# Binder substitutions against a Treponema FHA domain-containing protein

The target is an FHA domain-containing protein from Treponema, possibly a single domain of it.

Target sequence: MKCKYCGKDVRPVGPNLESDDNGYNCPASVSKKHAIIPDGSHCIHCGRETKILGDRVVTSYGIRCSASPSGRHAIQ

Starting binder sequence: GRRFRLKRRGYTLILEIVRGRGINVYVNGRPVLFIKPDDDLDEATEVVAQLIKEHVKAKLDERELRRLVRRLIRRAKRALANQ

Backbone model:
Amino acid sequence: MKCKYCGKDVRPVGPNLESDDNGYNCPASVSKKHAIIPDGSHCIHCGRETKILGDRVVTSYGIRCSASPSGRHAIQ
Amino acid sequence: GRRFRLKRRGYTLILEIVRGRGINVYVNGRPVLFIKPDDDLDEATEVVAQLIKEHVKAKLDERELRRLVRRLIRRAKRALANQ
Repeated sequence: MKCKYCGKDVRPVGPNLESDDNGYNCPASVSKKHAIIPDGSHCIHCGRETKILGDRVVTSYGIRCSASPSGRHAIQ
Repeated sequence: GRRFRLKRRGYTLILEIVRGRGINVYVNGRPVLFIKPDDDLDEATEVVAQLIKEHVKAKLDERELRRLVRRLIRRAKRALANQ
């Protein structure tokens, strides 16, 4: 999966997305965090597979996403 | 770790304490969620109830489901806090 800000390949590492070059820091992002190009099945903030429960997005990693500015997982 | 169990027609919920970490949630023997110590009780109840509904084909009394799940999560959170 690729970061939509810097274009680098990223992967889930603990609560964050990381690239090989800069770890969890994304120099092209105002927030300095990576986010993936949405693929409909992974949280754009943490990269974990999602399950949609009504209006809520969760992962087996948790209810909330600490990598997200809202604290919520998101697919878009 | 210590386990709390709710068994009903069509599903089994297990909450397993992970000392110092939180609560593993199993529905019908499958791990489905991790609840952190500071996760809100009502939010955790809603998520677990929705996960159970996905595993059960029969119609459930949703008010009773939420009541039972909430009680079990509260017990597990108290047990986690007392370690």

Every structure and binding outcome described here comes from computational prediction rather than measurement.

## Trial 1: E43D/L51Y

Both substitutions fall in the binder's first helix. E43 forms salt bridges with target R56, R64 and R72 and rests against I63, while L51 lies against target K51 and L53. With the pair in place, predicted binding drops.

The variant has no reliable placement. Aspartate may be too short to reach the arginines, or tyrosine too bulky. The starting design remains the current lead.

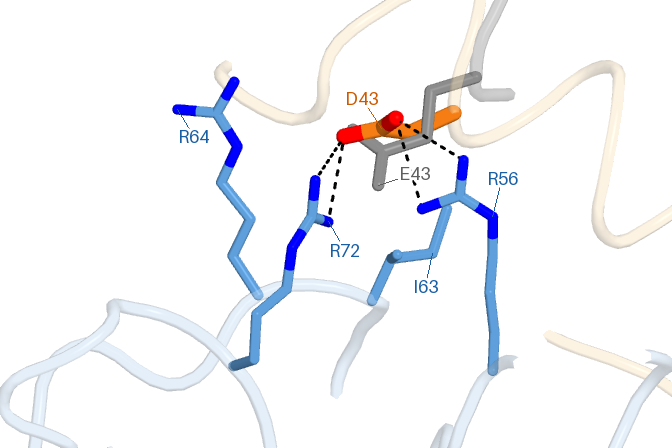
E43D beside target R56, I63, R64 and R72, with the old side chain gray, the new one orange and target residues blue. The close-ups each come from a single predicted structure, whose polar contacts are dashed; the text goes by what most predictions agree on, which may be fewer bonds.

## Trial 2: V47E

Binder V47, in the first helix, nestles against target R56, V58 and I63. Glutamate here is predicted to weaken binding.

No dependable complex emerges, and the substitution is dropped. Burying a carboxylate against nonpolar side chains probably costs more than the nearby arginine can repay.

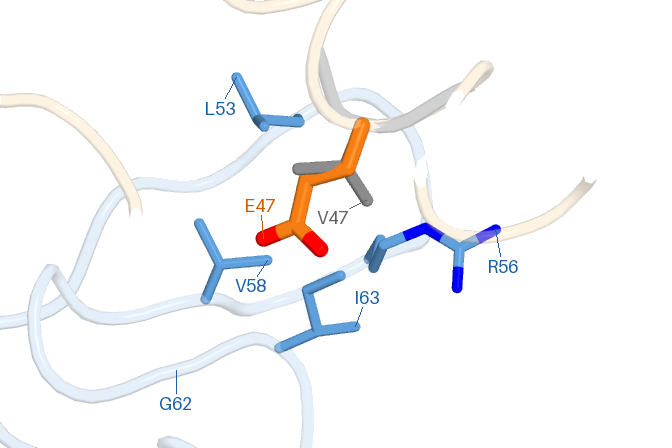
V47E laid onto the earlier design's pose, near target L53, R56, V58, G62 and I63.

## Trial 3: K36M

K36, in a binder loop, grazes target Y61 and R64. According to the prediction, K36M makes the binder far better at holding the target.

Methionine itself only brushes target R64, but that arginine now pairs with binder D38 and D39 instead of E43. Removing a neighboring positive charge plausibly lets it settle against the acidic loop. This variant becomes the current lead.

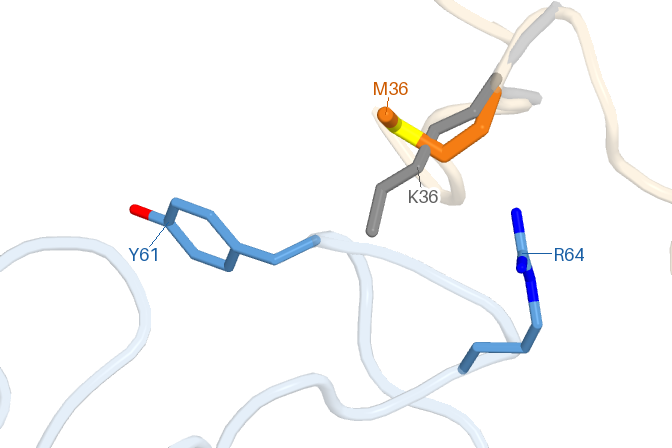
K36M beside target Y61 and R64.

## Trial 4: V32T/V47E

Binder V32, in the fourth strand, lightly touches target T59 and S60, while V47 meets target R56, V58 and I63. When both are replaced, modelled binding falls sharply.

The variant finds no convincing pose and is set aside. V47E was unfavorable alone and is the likelier cause, although threonine may contribute.

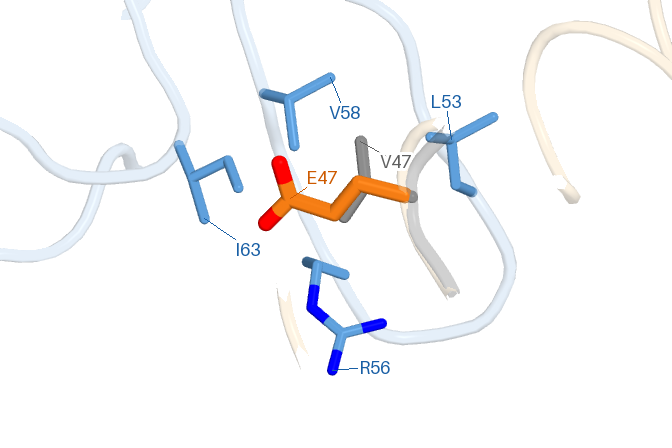
V47E laid onto the earlier design's pose, near target L53, R56, V58 and I63.

## Trial 5: F34H/D39K

F34, in the binder's fourth strand, lies against target Y61 and shares a backbone hydrogen bond with target S60. Binder loop residue D39 pairs with target R64. Together, the substitutions greatly weaken predicted binding.

No clear binding mode remains, and neither is kept. Lysine may repel the arginine, while histidine offers the tyrosine a smaller, more polar ring.

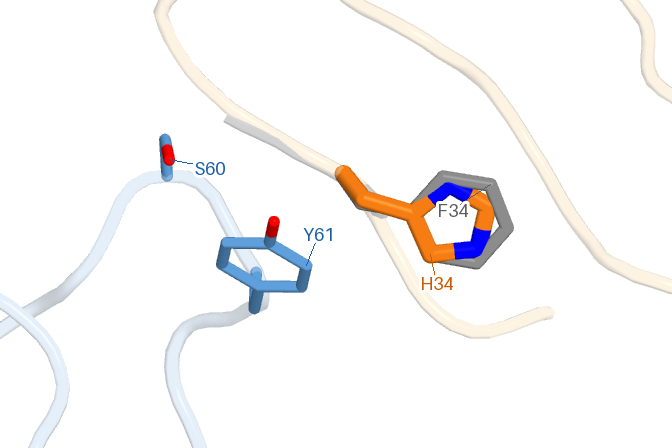
F34H laid onto the earlier design's pose, near target S60 and Y61.

## Trial 6: V32G

Binder V32 makes only glancing contact with target T59 and S60. The prediction has V32G making the binder worse at holding the target.

Glycine keeps no steady contact. Binder L33 and Q50 gain contacts with target V58 and G54, respectively, while V47 loses target R56. Valine favors strand geometry, so flexible glycine may loosen this segment. The current lead stands.

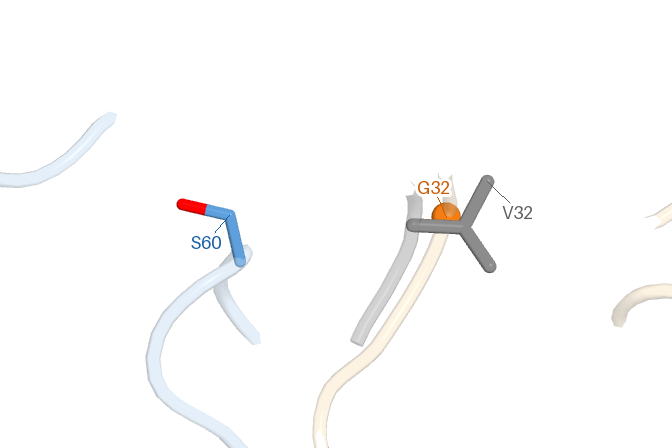
V32G beside target S60.

## Trial 7: D39Q

This substitution neutralizes binder D39, a salt-bridge partner of target R64. With glutamine in the loop, computed binding drops steeply.

Q39 rests against target I63, but its salt bridge is gone, as are those from binder D38 to target R64 and binder E43 to target R72. The aspartate appears to organize a wider charge network, and it stays.

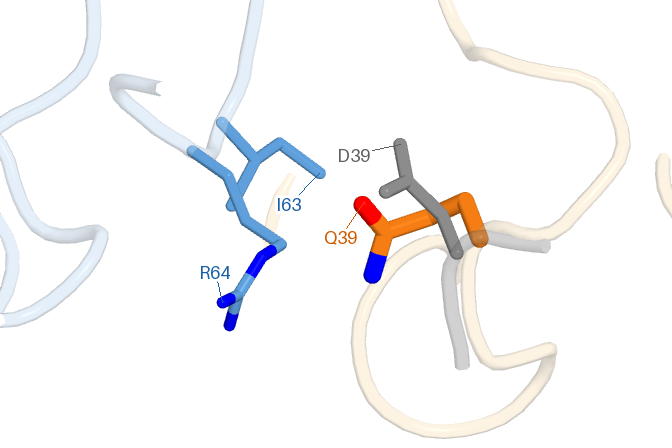
D39Q beside target I63 and R64.

## Trial 8: H55N

H55, in the binder's first helix, has no persistent target contact. Asparagine here leaves predicted binding about as it is.

N55 also stays clear of the target, which likely explains the tolerance, although binder V47 loses contact with target R56. The substitution is not carried forward.

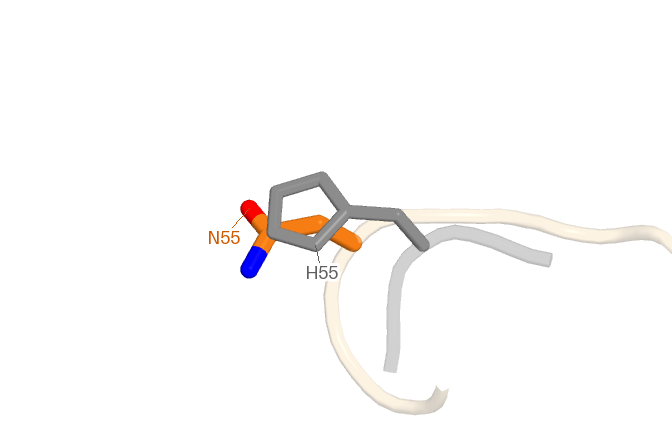
H55N, with no target residue close enough to be drawn.

## Trial 9: L33I/D39S

Binder L33, in the fourth strand, sits against target G62 and I63, and D39 pairs with target R64. By prediction, L33I/D39S makes the binder much worse at holding the target.

I33 meets target V58 and G62, while S39 has no steady partner. Target R64 leaves binder D38 for E43, and binder V47 loses target R56. The resemblance to D39Q implicates the missing charge, though isoleucine may contribute. Both are discarded.

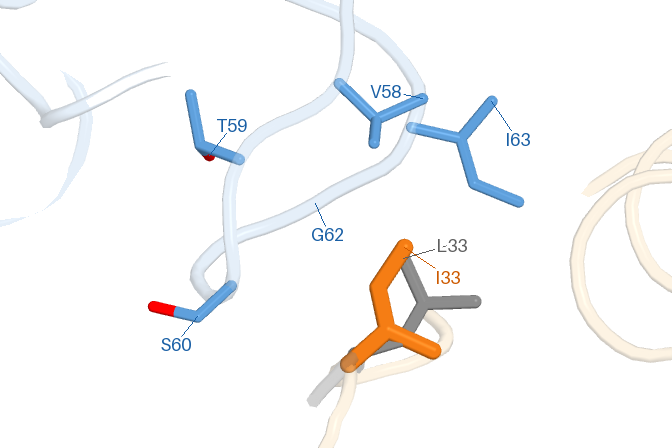
L33I beside target V58, T59, S60, G62 and I63.

## Trial 10: E54K

Binder E54, in the first helix, forms a salt bridge with target K51. With its charge reversed, modelled binding holds roughly steady.

K54 lies against target L53 instead. The original bridge may be worth little, or the new packing may offset its loss. The current lead keeps E54.

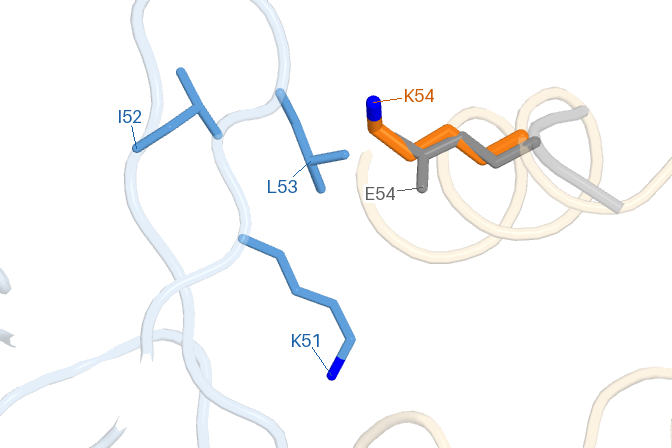
E54K beside target K51, I52 and L53.

## Trial 11: V32N/D39R

Binder V32 skims target T59 and S60, and D39 bridges to target R64. The double substitution is predicted to weaken binding severely.

The variant cannot be placed reliably and is dropped. Arginine facing arginine would turn attraction into repulsion, and asparagine may also unsettle the strand.

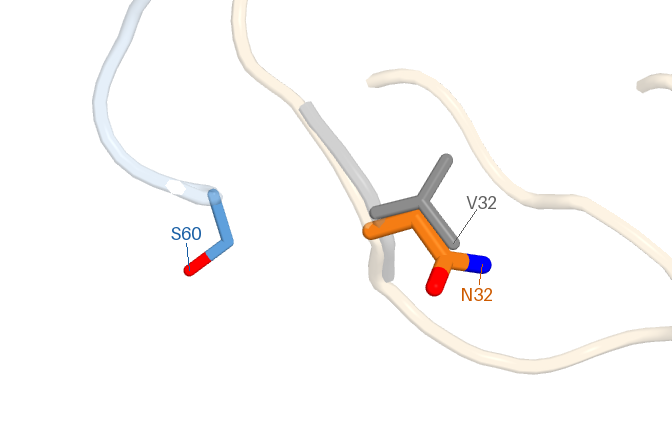
V32N laid onto the earlier design's pose, near target S60.

## Trial 12: V32R

Here a long, charged side chain replaces binder V32, which just reaches target T59 and S60. According to the prediction, the binder becomes far worse at holding the target.

R32 grazes the same residues, so the contacts do not explain the loss. As with glycine, the strand may miss valine's compact, branched shape. Valine stays.

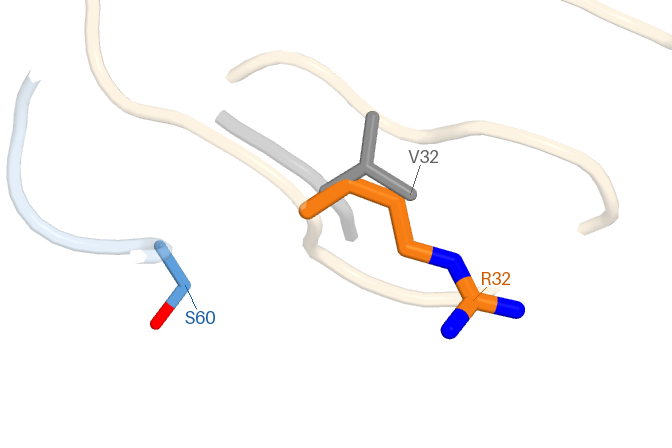
V32R beside target S60.

## Trial 13: L33F

Binder L33 fits against target G62 and I63. With phenylalanine in its place, predicted binding falls sharply.

No well-defined complex results. Packing against a glycine means approaching the target's backbone closely, which probably leaves little room for a rigid ring. Leucine is retained.

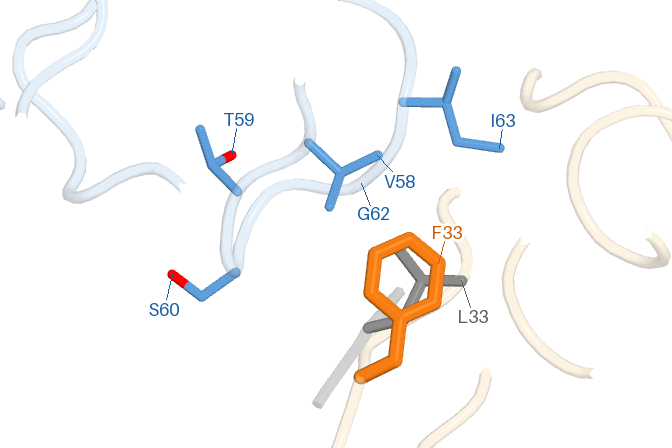
L33F beside target V58, T59, S60, G62 and I63.

## Trial 14: P31M/L80H

Neither binder P31, in the fourth strand, nor L80, in the second helix, touches the target consistently. Replacing both strengthens predicted binding.

M31 brushes target S60, and H80 makes no steady contact. Removing proline may let the strand adopt a more regular shape, but neither substitution is tested alone. Both enter the current lead.

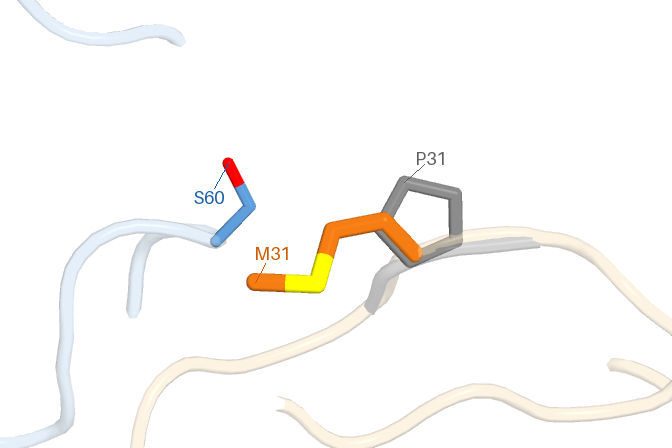
P31M beside target S60.

## Trial 15: E43Y/L51V

Binder E43 bridges to target R56 and R72 and touches I63, while L51 covers target K51 and L53. The prediction has this pair making the binder much worse at holding the target.

Its placement becomes uncertain, and the current lead stands. Tyrosine cannot form the salt bridges and valine shortens the nonpolar reach, so either could be responsible.

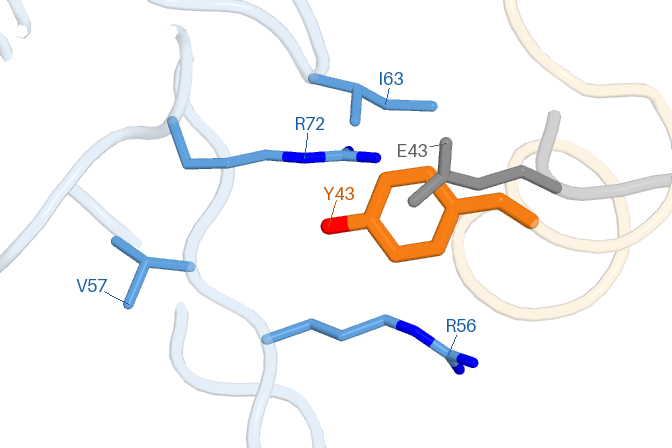
E43Y beside target R56, V57, I63 and R72.

## Trial 16: M31S/L33G

In the binder's fourth strand, M31 grazes target S60 and L33 lies against target G62 and I63. With both shortened, computed binding drops steeply.

Neither new residue holds a contact. Binder F34 loses its backbone hydrogen bond to target S60, and V47 loses target V58, although binder E46 gains a salt bridge with target R56. Losing leucine's packing may unseat the strand, with serine's share unknown. The pair is discarded.

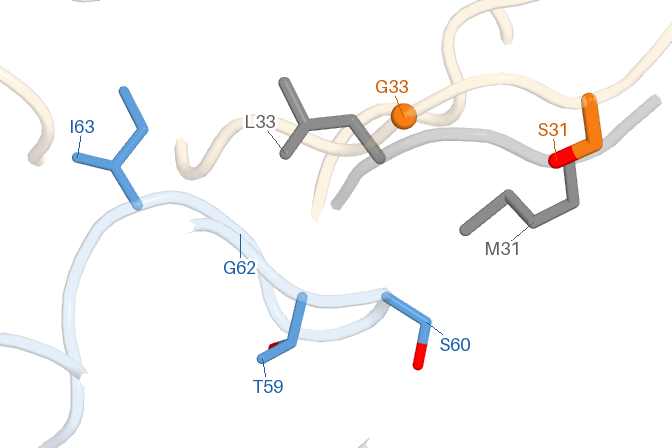
M31S/L33G beside target T59, S60, G62 and I63.

## Trial 17: V25A/L72Y

Binder V25, in the third strand, and binder L72, in the second helix, both lack steady target contacts. Together, the substitutions are predicted to strengthen binding.

Neither new residue engages the target, so contacts offer no explanation. A change in the binder's own packing is one possibility. Both join the current lead.

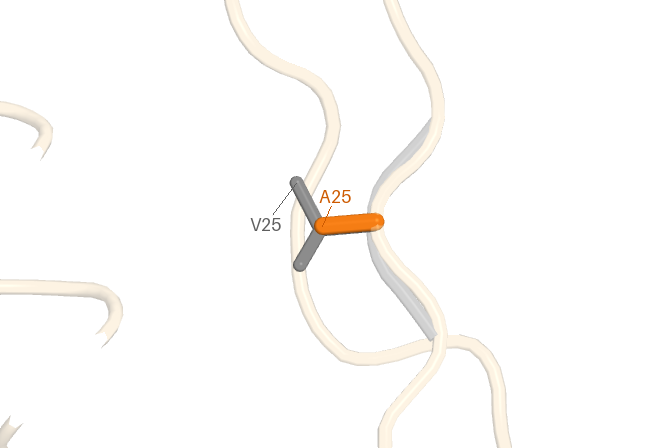
V25A, with no target residue close enough to be drawn.

## Trial 18: A44I

A44, in the binder's first helix, makes slight contact with target I63. According to the prediction, A44I makes the binder worse at holding the target.

Binder I44 and D39 now both press against target I63. The added bulk may crowd an already fitted surface, so more contact need not help. Alanine stays.

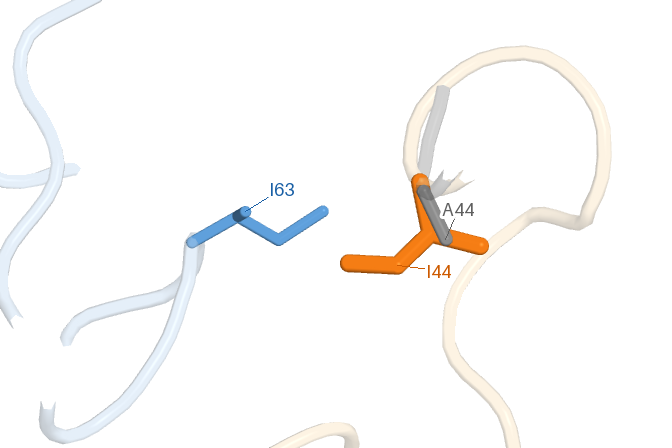
A44I beside target I63.

## Trial 19: L51S/E54F

Binder L51 rests on target L53, and E54 pairs with target K51. When both helix positions change, modelled binding falls sharply.

No trustworthy pose emerges, and the pair is dropped. Since position 54 tolerated lysine, losing leucine's nonpolar contact seems the likelier cause, although phenylalanine may also interfere.

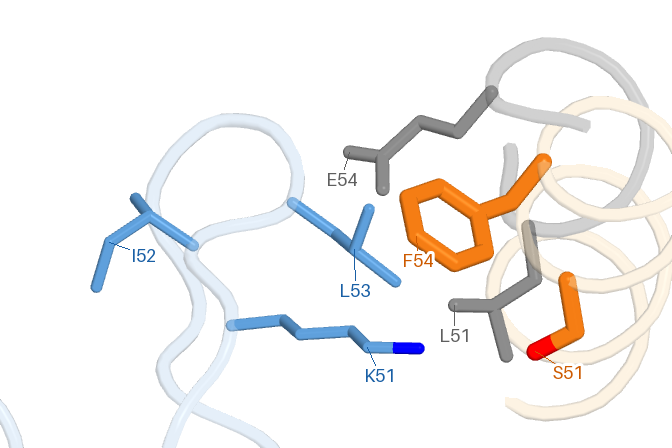
L51S/E54F beside target K51, I52 and L53.

## The resulting design: V25A/P31M/K36M/L72Y/L80H

The best design overall comes from trial 17. Its interface is confidently modelled, and its predicted binding is far better than the starting design's.

Final binder sequence: GRRFRLKRRGYTLILEIVRGRGINAYVNGRMVLFIMPDDDLDEATEVVAQLIKEHVKAKLDERELRRLVRRYIRRAKRAHANQ

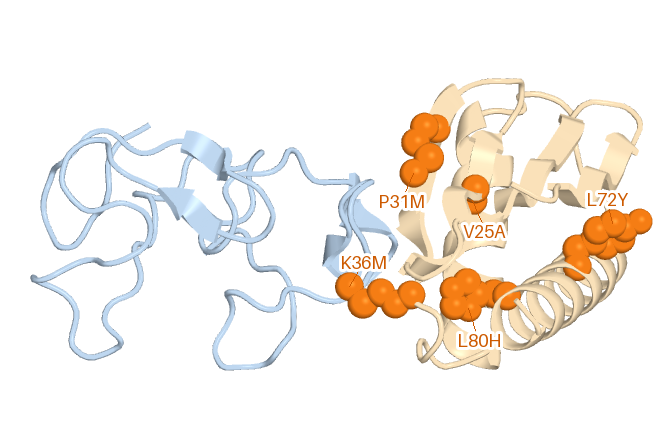
The whole final complex, with the target pale blue, the binder pale orange and side chains that differ from the start as orange spheres.

## What the target wants from a binder

The predictions favor acidic side chains facing the target's arginines: binder D38 and D39 for R64, and binder E43 for R56 and R72. Every variant that replaces D39 fares much worse, and neutral methionine is strongly preferred to lysine at nearby position 36. The salt bridge from binder E54 to target K51 appears dispensable.

Beside these charges, the predictions favor closely fitted nonpolar residues. Binder L33 and V47 cover the target's V58, G62 and I63 patch, while binder L51 joins Q50 against target L53. Binder F34 supplies an aromatic ring for target Y61 and a backbone hydrogen bond to target S60. In supporting positions, valine is preferred at 32, and P31M/L80H and V25A/L72Y each help as pairs.

The binder changes to avoid, by these predictions, are removing the negative charge at 39, introducing one at 47, adding bulk at 33 or 44, and placing glycine in the contacting strand. Replacing E43 or L51 also looks unfavorable, though that evidence comes only from double substitutions.